Designing a nanobody against an AMP-binding enzyme

An arginine stands out among the acidic side chains of this site, on an AMP-binding enzyme from Gammaproteobacteria. The binder is a nanobody, and both chains are numbered sequentially, without antibody numbering conventions.

Target sequence: KIRGFRIELGEIEEQLATCKGVSDAVVIAREEESGDKRLVAYVTPQSGVTLTPSQLREQLSVRLMESMLPSAFVILDAFPLSANGKLDRKAL

Starting nanobody: DVQLQESGGGLVQAGGSLRLSCAASGSIDRYFSMGWWRQAPGKEREFVARIRNDGTTYLADSVKGRFTISIDSAENTLALQMNRLKPEDTAVYYCFAKNNGPYWGQGTQVTVSS

Modelled complex:
């Protein structure tokens, strides 16, 4: 990774959080069996909002380069939390 | 019924420092993320910094190395330490907290004179 990996993911996360209807977002880089890496965005909607991956990708593409766009979007009702109430990244 | 109250804004000369605080009602440890945005006159709102409940932080490139974001659980406050301030940092700074939706404070003015 060119810069600290978390710094680049944070840019994508905050841009997603500015998308219409989005409450928050977490982006994970996953390594596939081929050795390729892909970005998966986990997104929670604002109350009463229905989000689709196509809407999110379209909004994000206006602000980010194609290479930074997540390859997959997963819409969750809420992020998983550990017993201590912290974000449980492993449960994603 | 989350209430956020910012404090610590003011007038400071370039190169100076300010520390913003955001007091939250209820336990601050339960919010998924907290942070700061700012808005200068005539400009769109701009992300400054956020911290998540797993301890991870993200700061905008324009403030990286100068600003530090932290949570003081004992005081139940979110803080933004702003060092080496520049006139470009002049803005209203808004605290936010997220738990099933964003909550915003009323904002505190920071003015950096040249």
């Amino acid at each position: 990774k060119i810069r600290g990996f978390r710094i680049e993911l944070g840019e994508i996360e905050e841009q997603l959080a500015t998308c219409k209807g989005v409450s928050d977002a977490v982006v994970i880089a996953r390594e596939e069996e081929s050795g390729d890496k892909r970005l998966v965005a986990y997104v929670t909607p604002q109350s009463g909002v229905t989000l689709t991956p196509s809407q999110l990708r379209e909004q994000l593409s206006v602000r980010l380069m194609e290479s930074m766009l997540p390859s997959a979007f997963v819409i969750l009702d809420a992020f998983p939390l550990s017993a201590n109430g912290k974000l449980d990244r492993k449960a994603l | 019924d989350v209430q956020l109250q910012e404090s610590g804004g003011g007038l400071v000369q370039a190169g100076g420092s300010l520390r913003l605080s955001c007091a939250a009602s209820g336990s601050i440890d339960r919010y998924f993320s907290m942070g700061w945005w700012r808005q200068a006159p005539g400009k769109e709102r701009e992300f400054v910094a956020r911290i998540r409940n797993d301890g991870t932080t993200y700061l905008a490139d324009s403030v990286k190395g100068r600003f530090t974001i932290s949570i003081d659980s004992a005081e139940n406050t979110l803080a933004l330490q702003m060092n080496r301030l520049k006139p470009e940092d002049t803005a209203v700074y808004y605290c936010f907290a997220k738990n099933n939706g964003p909550y915003w404070g009323q904002g505190t003015q920071v003015t950096v004179s040249s």

That arginine is target Arg89. The site also offers acidic Glu13, Glu14 and Asp24, and nonpolar Val26, Phe79 and Leu87. All structures here are computed, and each outcome comes from comparing predicted interfaces rather than from measurement.

Each variant is built on the current lead, initially the starting nanobody. Its swaps carry forward only if it takes the lead.

1. Binder Arg52 in CDR2 forms salt bridges with target Glu13 and Asp24 but sits near like-charged Arg89, which binder Thr56 grazes. What do R52F and T56I do to the interaction?

Result: They loosen it in the prediction. No reliable pose emerges, so contacts cannot explain the loss or assign it to either swap.

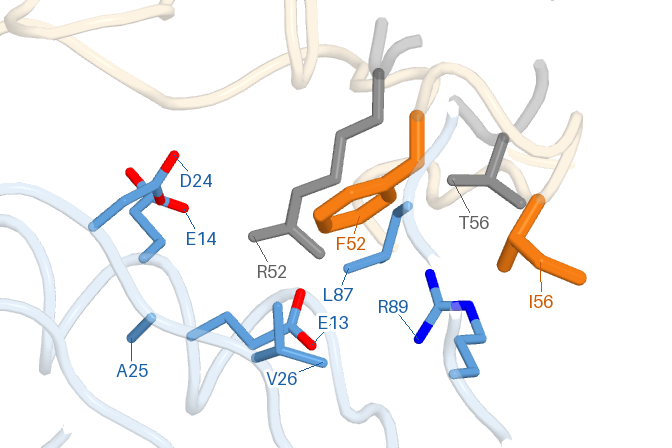
R52F and T56I near target Glu13, Asp24 and Arg89, with old side chains gray, new ones orange and target residues blue. Throughout, dashed lines are the polar contacts of just the one model drawn; only those that persist from model to model count as bonds in the text.

2. Binder Phe32 in CDR1 rests against target Asp24, Val26, Phe79 and Leu87, while binder Arg52 holds its salt bridges. Would F32Y with R52F make a stronger or weaker binder?

Result: Far stronger, as predicted, and this becomes the current lead. Tyr32 hydrogen-bonds to the backbone of target Phe79 and packs against Phe79 and Leu81. Phe52 lies against target Glu13, Val26 and Leu87. Anchoring a hydroxyl and replacing a charge beside Arg89 with nonpolar surface may both help, though R52F also appeared in the weaker first variant.

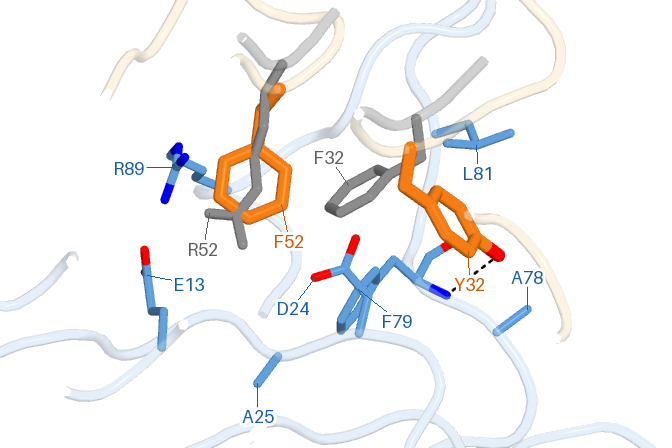
R52F and F32Y near target Glu13, Asp24, Phe79 and Leu81.

3. Binder Asp29 brushes target Gly85, binder Tyr58 covers target Gly10, Glu11 and Glu14, and binder Asn100 bonds backbone to backbone with target Ser47. Would a D29P, Y58R, N100Q variant lose grip?

Result: Yes, its predicted grip loosens. Arg58 gains a salt bridge to target Glu13 but approaches Arg89. Pro29 has no steady contact, Gln100 only grazes target Ser23, and binder Tyr32 loses its bond to Phe79. Repulsion and lost anchors may outweigh the gains.

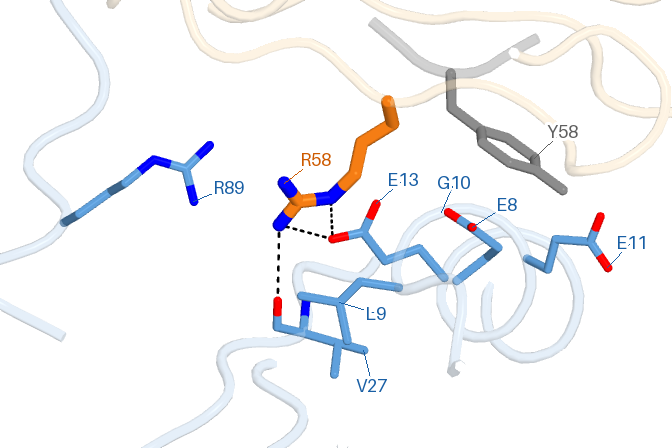
Y58R near target Gly10, Glu13 and Arg89.

4. Binder Arg50 in CDR2 pairs with target Glu13 and Glu14, and binder Tyr58 lies on the same helix. True or false: the R50H, Y58D variant binds less tightly than the current lead.

Result: True, it is predicted to bind far less tightly, with no dependable pose. Removing a positive charge and adding a negative one probably suits this acidic helix poorly.

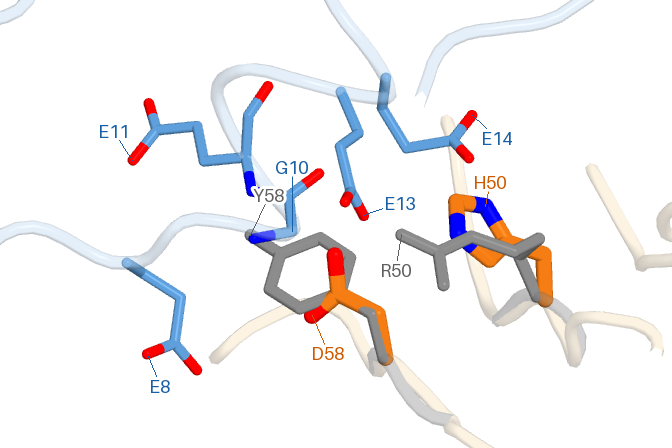
R50H and Y58D overlaid on the earlier pose, near target Glu11, Glu13 and Glu14.

5. Binder Tyr32 bonds to the backbone of target Phe79, and binder Tyr58 covers target Gly10, Glu11 and Glu14. Would Y32F and Y58F leave binding unaffected?

Result: No, predicted binding drops sharply and the pose becomes uncertain. Both rings lose their hydroxyl. Tyr32's had an identifiable partner, making it the likelier loss, but neither is tested alone.

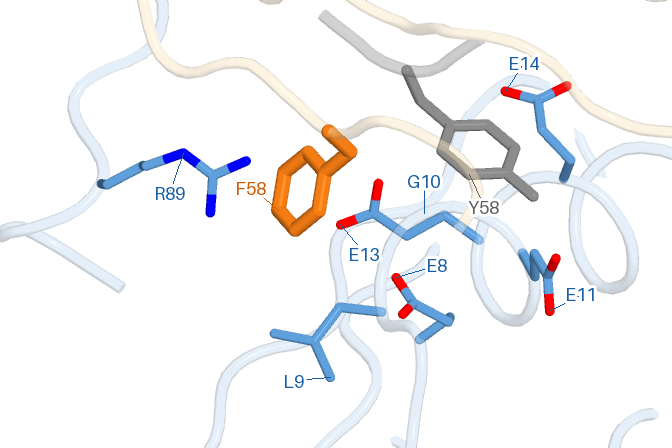
Y58F near target Gly10, Glu11 and Glu14.

6. Binder Phe52 contacts target Glu13, Val26 and Leu87, and binder Asn100 in CDR3 bonds to the backbone of target Ser47. What do F52M and N100R do to the interaction?

Result: They greatly loosen the modelled interaction, leaving no settled pose. Flexible methionine may replace a flat ring poorly, though Arg100 could also be responsible.

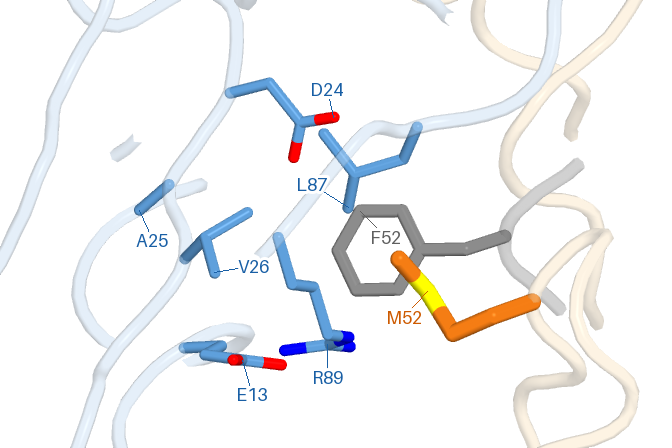
F52M near target Glu13, Val26 and Leu87.

7. Binder Ser33 hydrogen-bonds to target Asp24, binder Lys98 leans on that aspartate, and binder Phe52 covers target Val26 and Leu87. Would S33I, F52I and K98R give a stronger or weaker binder?

Result: Much weaker, by prediction, and without a trustworthy pose. Isoleucine can supply neither serine's hydrogen bond nor phenylalanine's flat face, and either loss may matter.

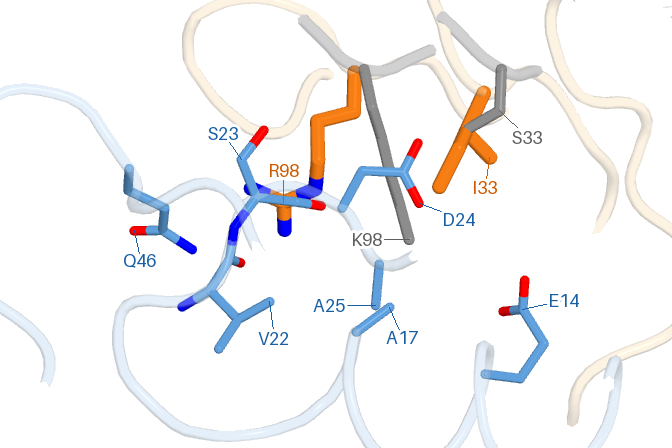
K98R and S33I overlaid on the earlier pose, near target Glu14, Ser23 and Asp24.

8. In CDR2, binder Asp54 forms a salt bridge with target Arg89 and binder Thr56 hydrogen-bonds to it. Binder Asn99 skims target Ser23. Would a D54Y, T56Y, N99D variant lose grip?

Result: Yes, its computed grip loosens greatly, and its placement is unclear. Arg89 loses its charge partner, and two bulky rings may crowd it.

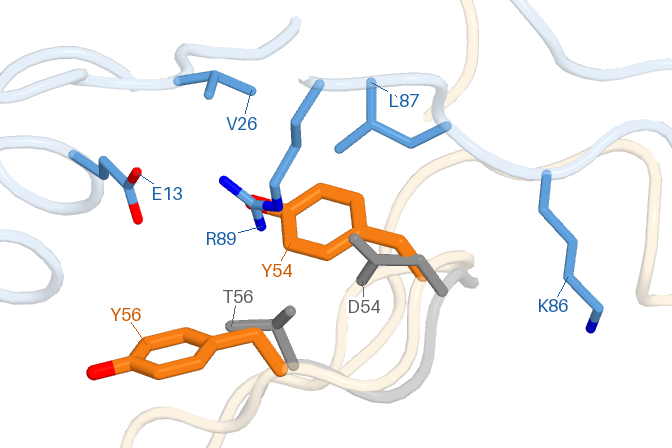
D54Y and T56Y overlaid on the earlier pose, near target Leu87 and Arg89.

9. Binder Asn100 holds target Ser47 through its backbone. True or false: the N100H variant binds less tightly than the current lead.

Result: False, it is predicted to bind more tightly and takes the lead. His100 keeps that bond, adds backbone bonds to target Ser23 and Ser47, and reaches the backbone of target Asp77. The ring probably helps seat CDR3 along this polar edge.

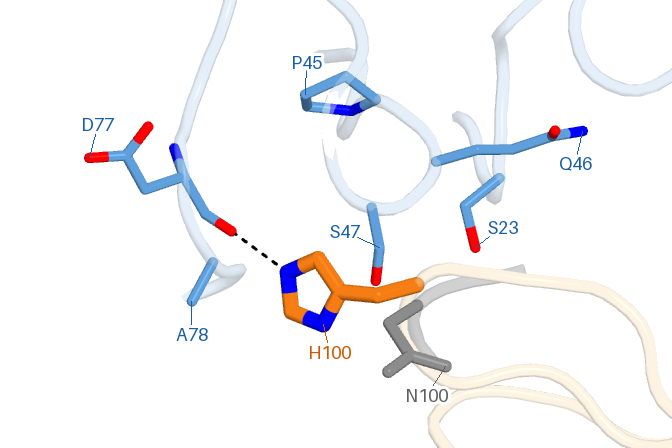
N100H near target Ser23, Ser47 and Asp77.

10. The backbone of binder Gly101 in CDR3 hydrogen-bonds to target Ser23. Would G101N leave binding unaffected?

Result: No, predicted binding falls steeply, with no convincing pose. In this version of the loop, glycine's smallness or flexibility may matter, though no contacts confirm it.

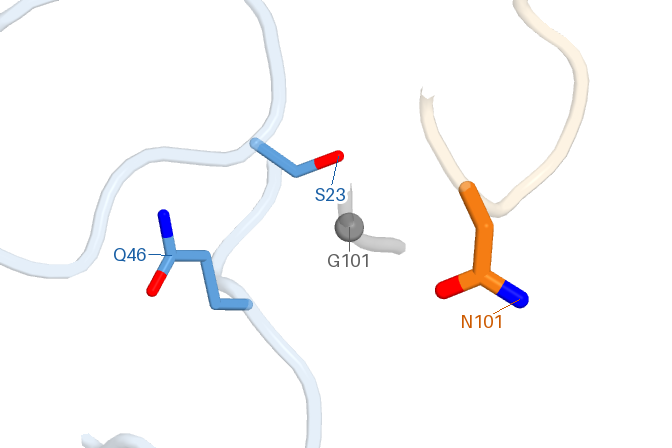
G101N near target Ser23 and Gln46.

11. Binder Ser33 bonds to target Asp24, binder Arg50 pairs with target Glu13, and binder Pro102 rests on target Gln46. What do S33H, R50T and P102H do to the interaction?

Result: They loosen it severely in the prediction, and the pose is unresolved. Threonine cannot replace the salt bridge, and either histidine might disturb the fit.

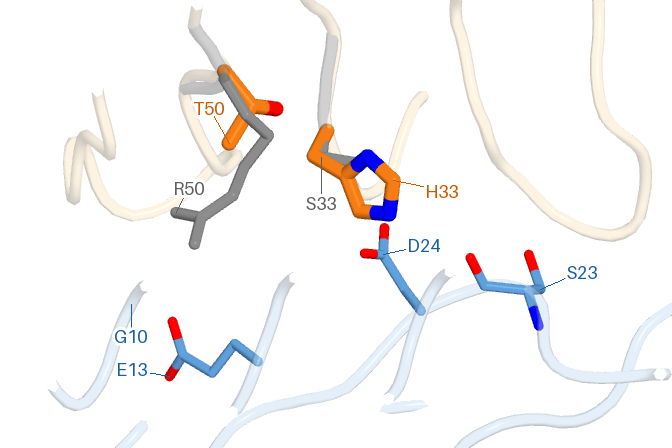
R50T and S33H overlaid on the earlier pose, near target Glu13 and Asp24.

12. Binder Arg50 and Asp54 form salt bridges with target Glu13 and Arg89, respectively. Would R50Y with D54E make a stronger or weaker binder?

Result: Far weaker, as modelled, with no firm pose. Tyrosine removes a positive charge, a plausible cost shared by every swap at position 50. Glutamate keeps its charge but may reach too far.

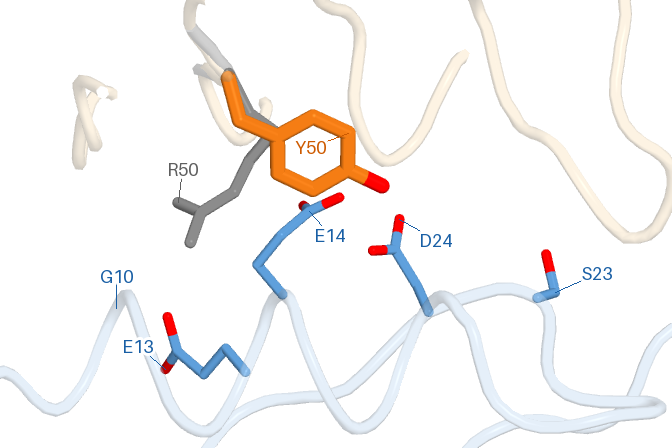
R50Y overlaid on the earlier pose, near target Glu13 and Glu14.

13. Binder Phe52 covers target Val26 and Leu87, binder Lys98 contacts target Ser23 and Asp24, and binder His100 bonds to target Ser23, Ser47 and Asp77. Would an F52Y, K98R, H100R variant lose grip?

Result: Yes, its expected grip loosens. Tyr52 gains hydrogen bonds to target Glu13 and Ala25, and Arg98 pairs with target Glu14. However, Arg100 keeps only the Ser23 bond, and binder Lys64 loses a salt bridge to target Glu8. These losses may outweigh the new bonds.

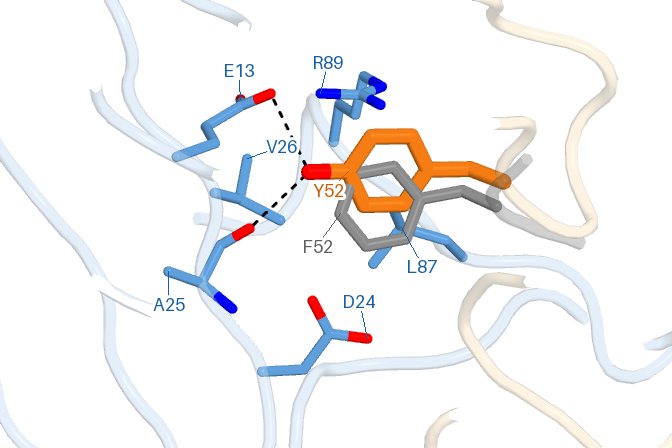
F52Y near target Glu13, Ala25, Val26 and Leu87.

14. Binder Arg30 in CDR1 has no lasting contact with the target. True or false: the R30S variant binds less tightly than the current lead.

Result: True, predicted binding is far weaker and the pose is doubtful. Contacts do not explain this. Arg30 might support the loop or attract the acidic target from a distance.

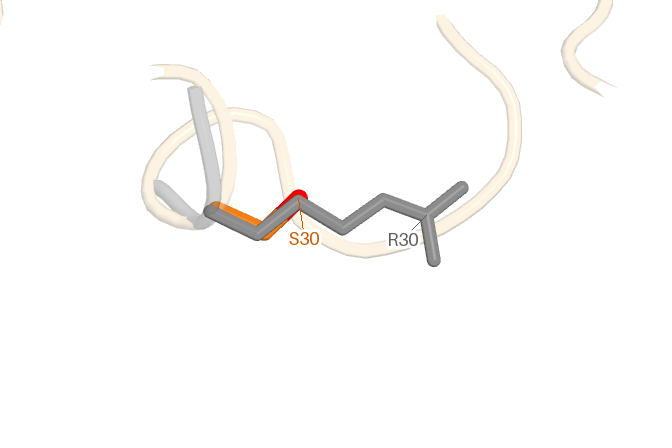
R30S overlaid on the earlier pose, with no target residue close enough to draw.

15. Binder Phe52 sits on target Val26 and Leu87, while binder Lys98 bonds to the backbone of target Ser23 and touches Asp24. Would F52Y and K98T leave binding unaffected?

Result: No, computed binding drops heavily, without a clear pose. F52Y cost less in variant 13, which hints that position 98 needs length and positive charge, although that variant also differs at position 100.

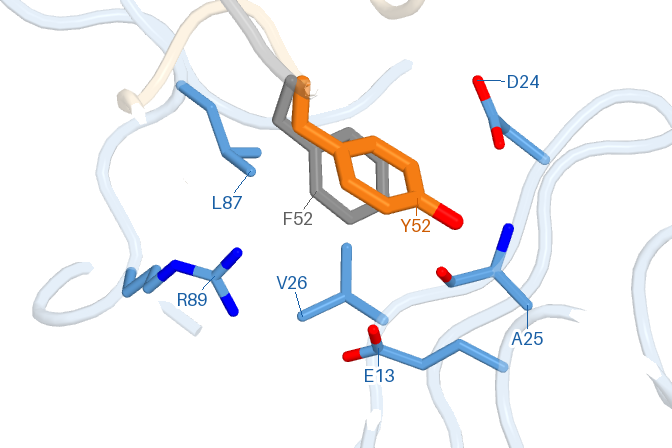
F52Y overlaid on the earlier pose, near target Glu13, Val26 and Leu87.

16. Binder Phe52 and Asp54 both touch target Leu87, and Asp54 pairs with target Arg89. What do F52I and D54N do to the interaction?

Result: They loosen the predicted interaction greatly, and no credible pose remains. Losing the ring, the negative charge or both could explain it.

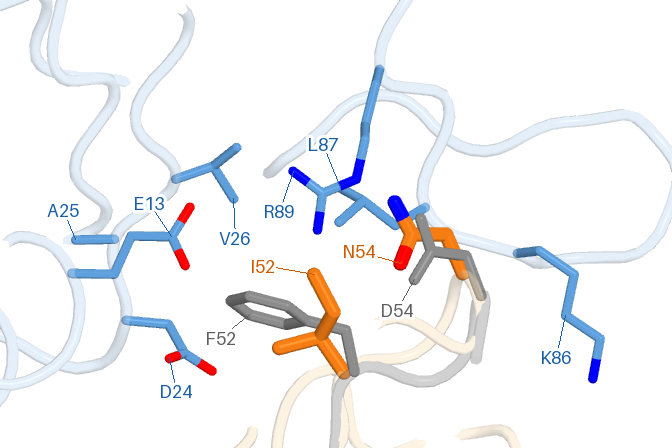
F52I and D54N overlaid on the earlier pose, near target Val26, Leu87 and Arg89.

17. Binder Thr56 hydrogen-bonds to target Arg89, binder Lys98 contacts target Ser23 and Asp24, and binder Gly101 bonds to Ser23. Would T56I, K98R and G101N give a stronger or weaker binder?

Result: Stronger, in the prediction, and this becomes the current lead. Ile56 packs against Arg89, Arg98 forms salt bridges with target Glu14 and Asp24, and Asn101 keeps the Ser23 bond while adding bonds to target Ser47. Binder His100 gives up some bonds. Each swap appeared in a weaker variant before, so the benefit seems to depend on context, perhaps on a reseated CDR3.

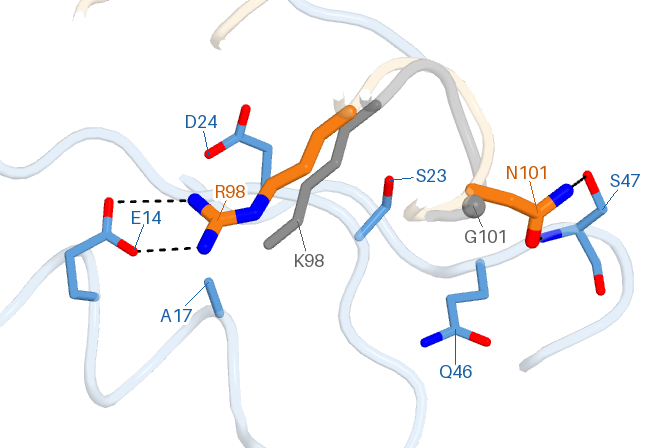
K98R and G101N near target Glu14, Ser23, Asp24 and Ser47.

Variant 17 is the best design overall, carrying F32Y, R52F, T56I, K98R, N100H and G101N. Its modelled interface is confident, and it is predicted to bind far better than the start.

Final nanobody: DVQLQESGGGLVQAGGSLRLSCAASGSIDRYYSMGWWRQAPGKEREFVARIFNDGITYLADSVKGRFTISIDSAENTLALQMNRLKPEDTAVYYCFARNHNPYWGQGTQVTVSS

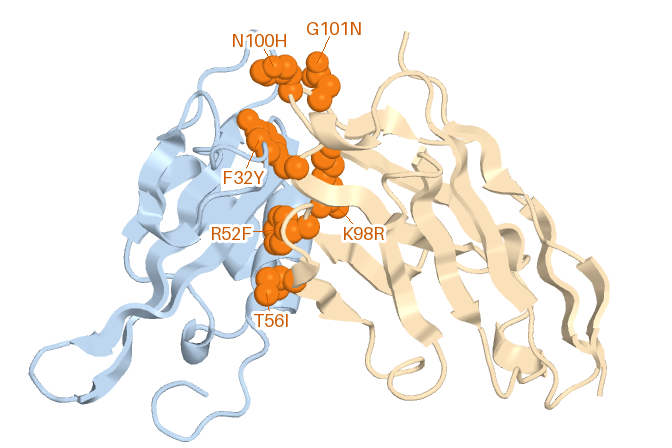
The final complex, with the target pale blue, the binder pale orange and changed side chains as orange spheres.

For this target, the predictions favor positive side chains at binder positions 50 and 98, facing target Glu13, Glu14 and Asp24, with Ser33 also bonding to Asp24 and Asp54 pairing with target Arg89. They favor aromatic rings at three binder positions: Tyr32 at target Phe79, Phe52 over target Val26 and Leu87, and Tyr58 along the acidic helix. Binder His100 and Asn101 hold the polar edge at target Ser23 and Ser47.

The predictions discourage removing those charges or rings, placing positive charge beside target Arg89, and making R30S or G101N alone. Most of these preferences are inferred from combined swaps, so judge each substitution together with its neighbors.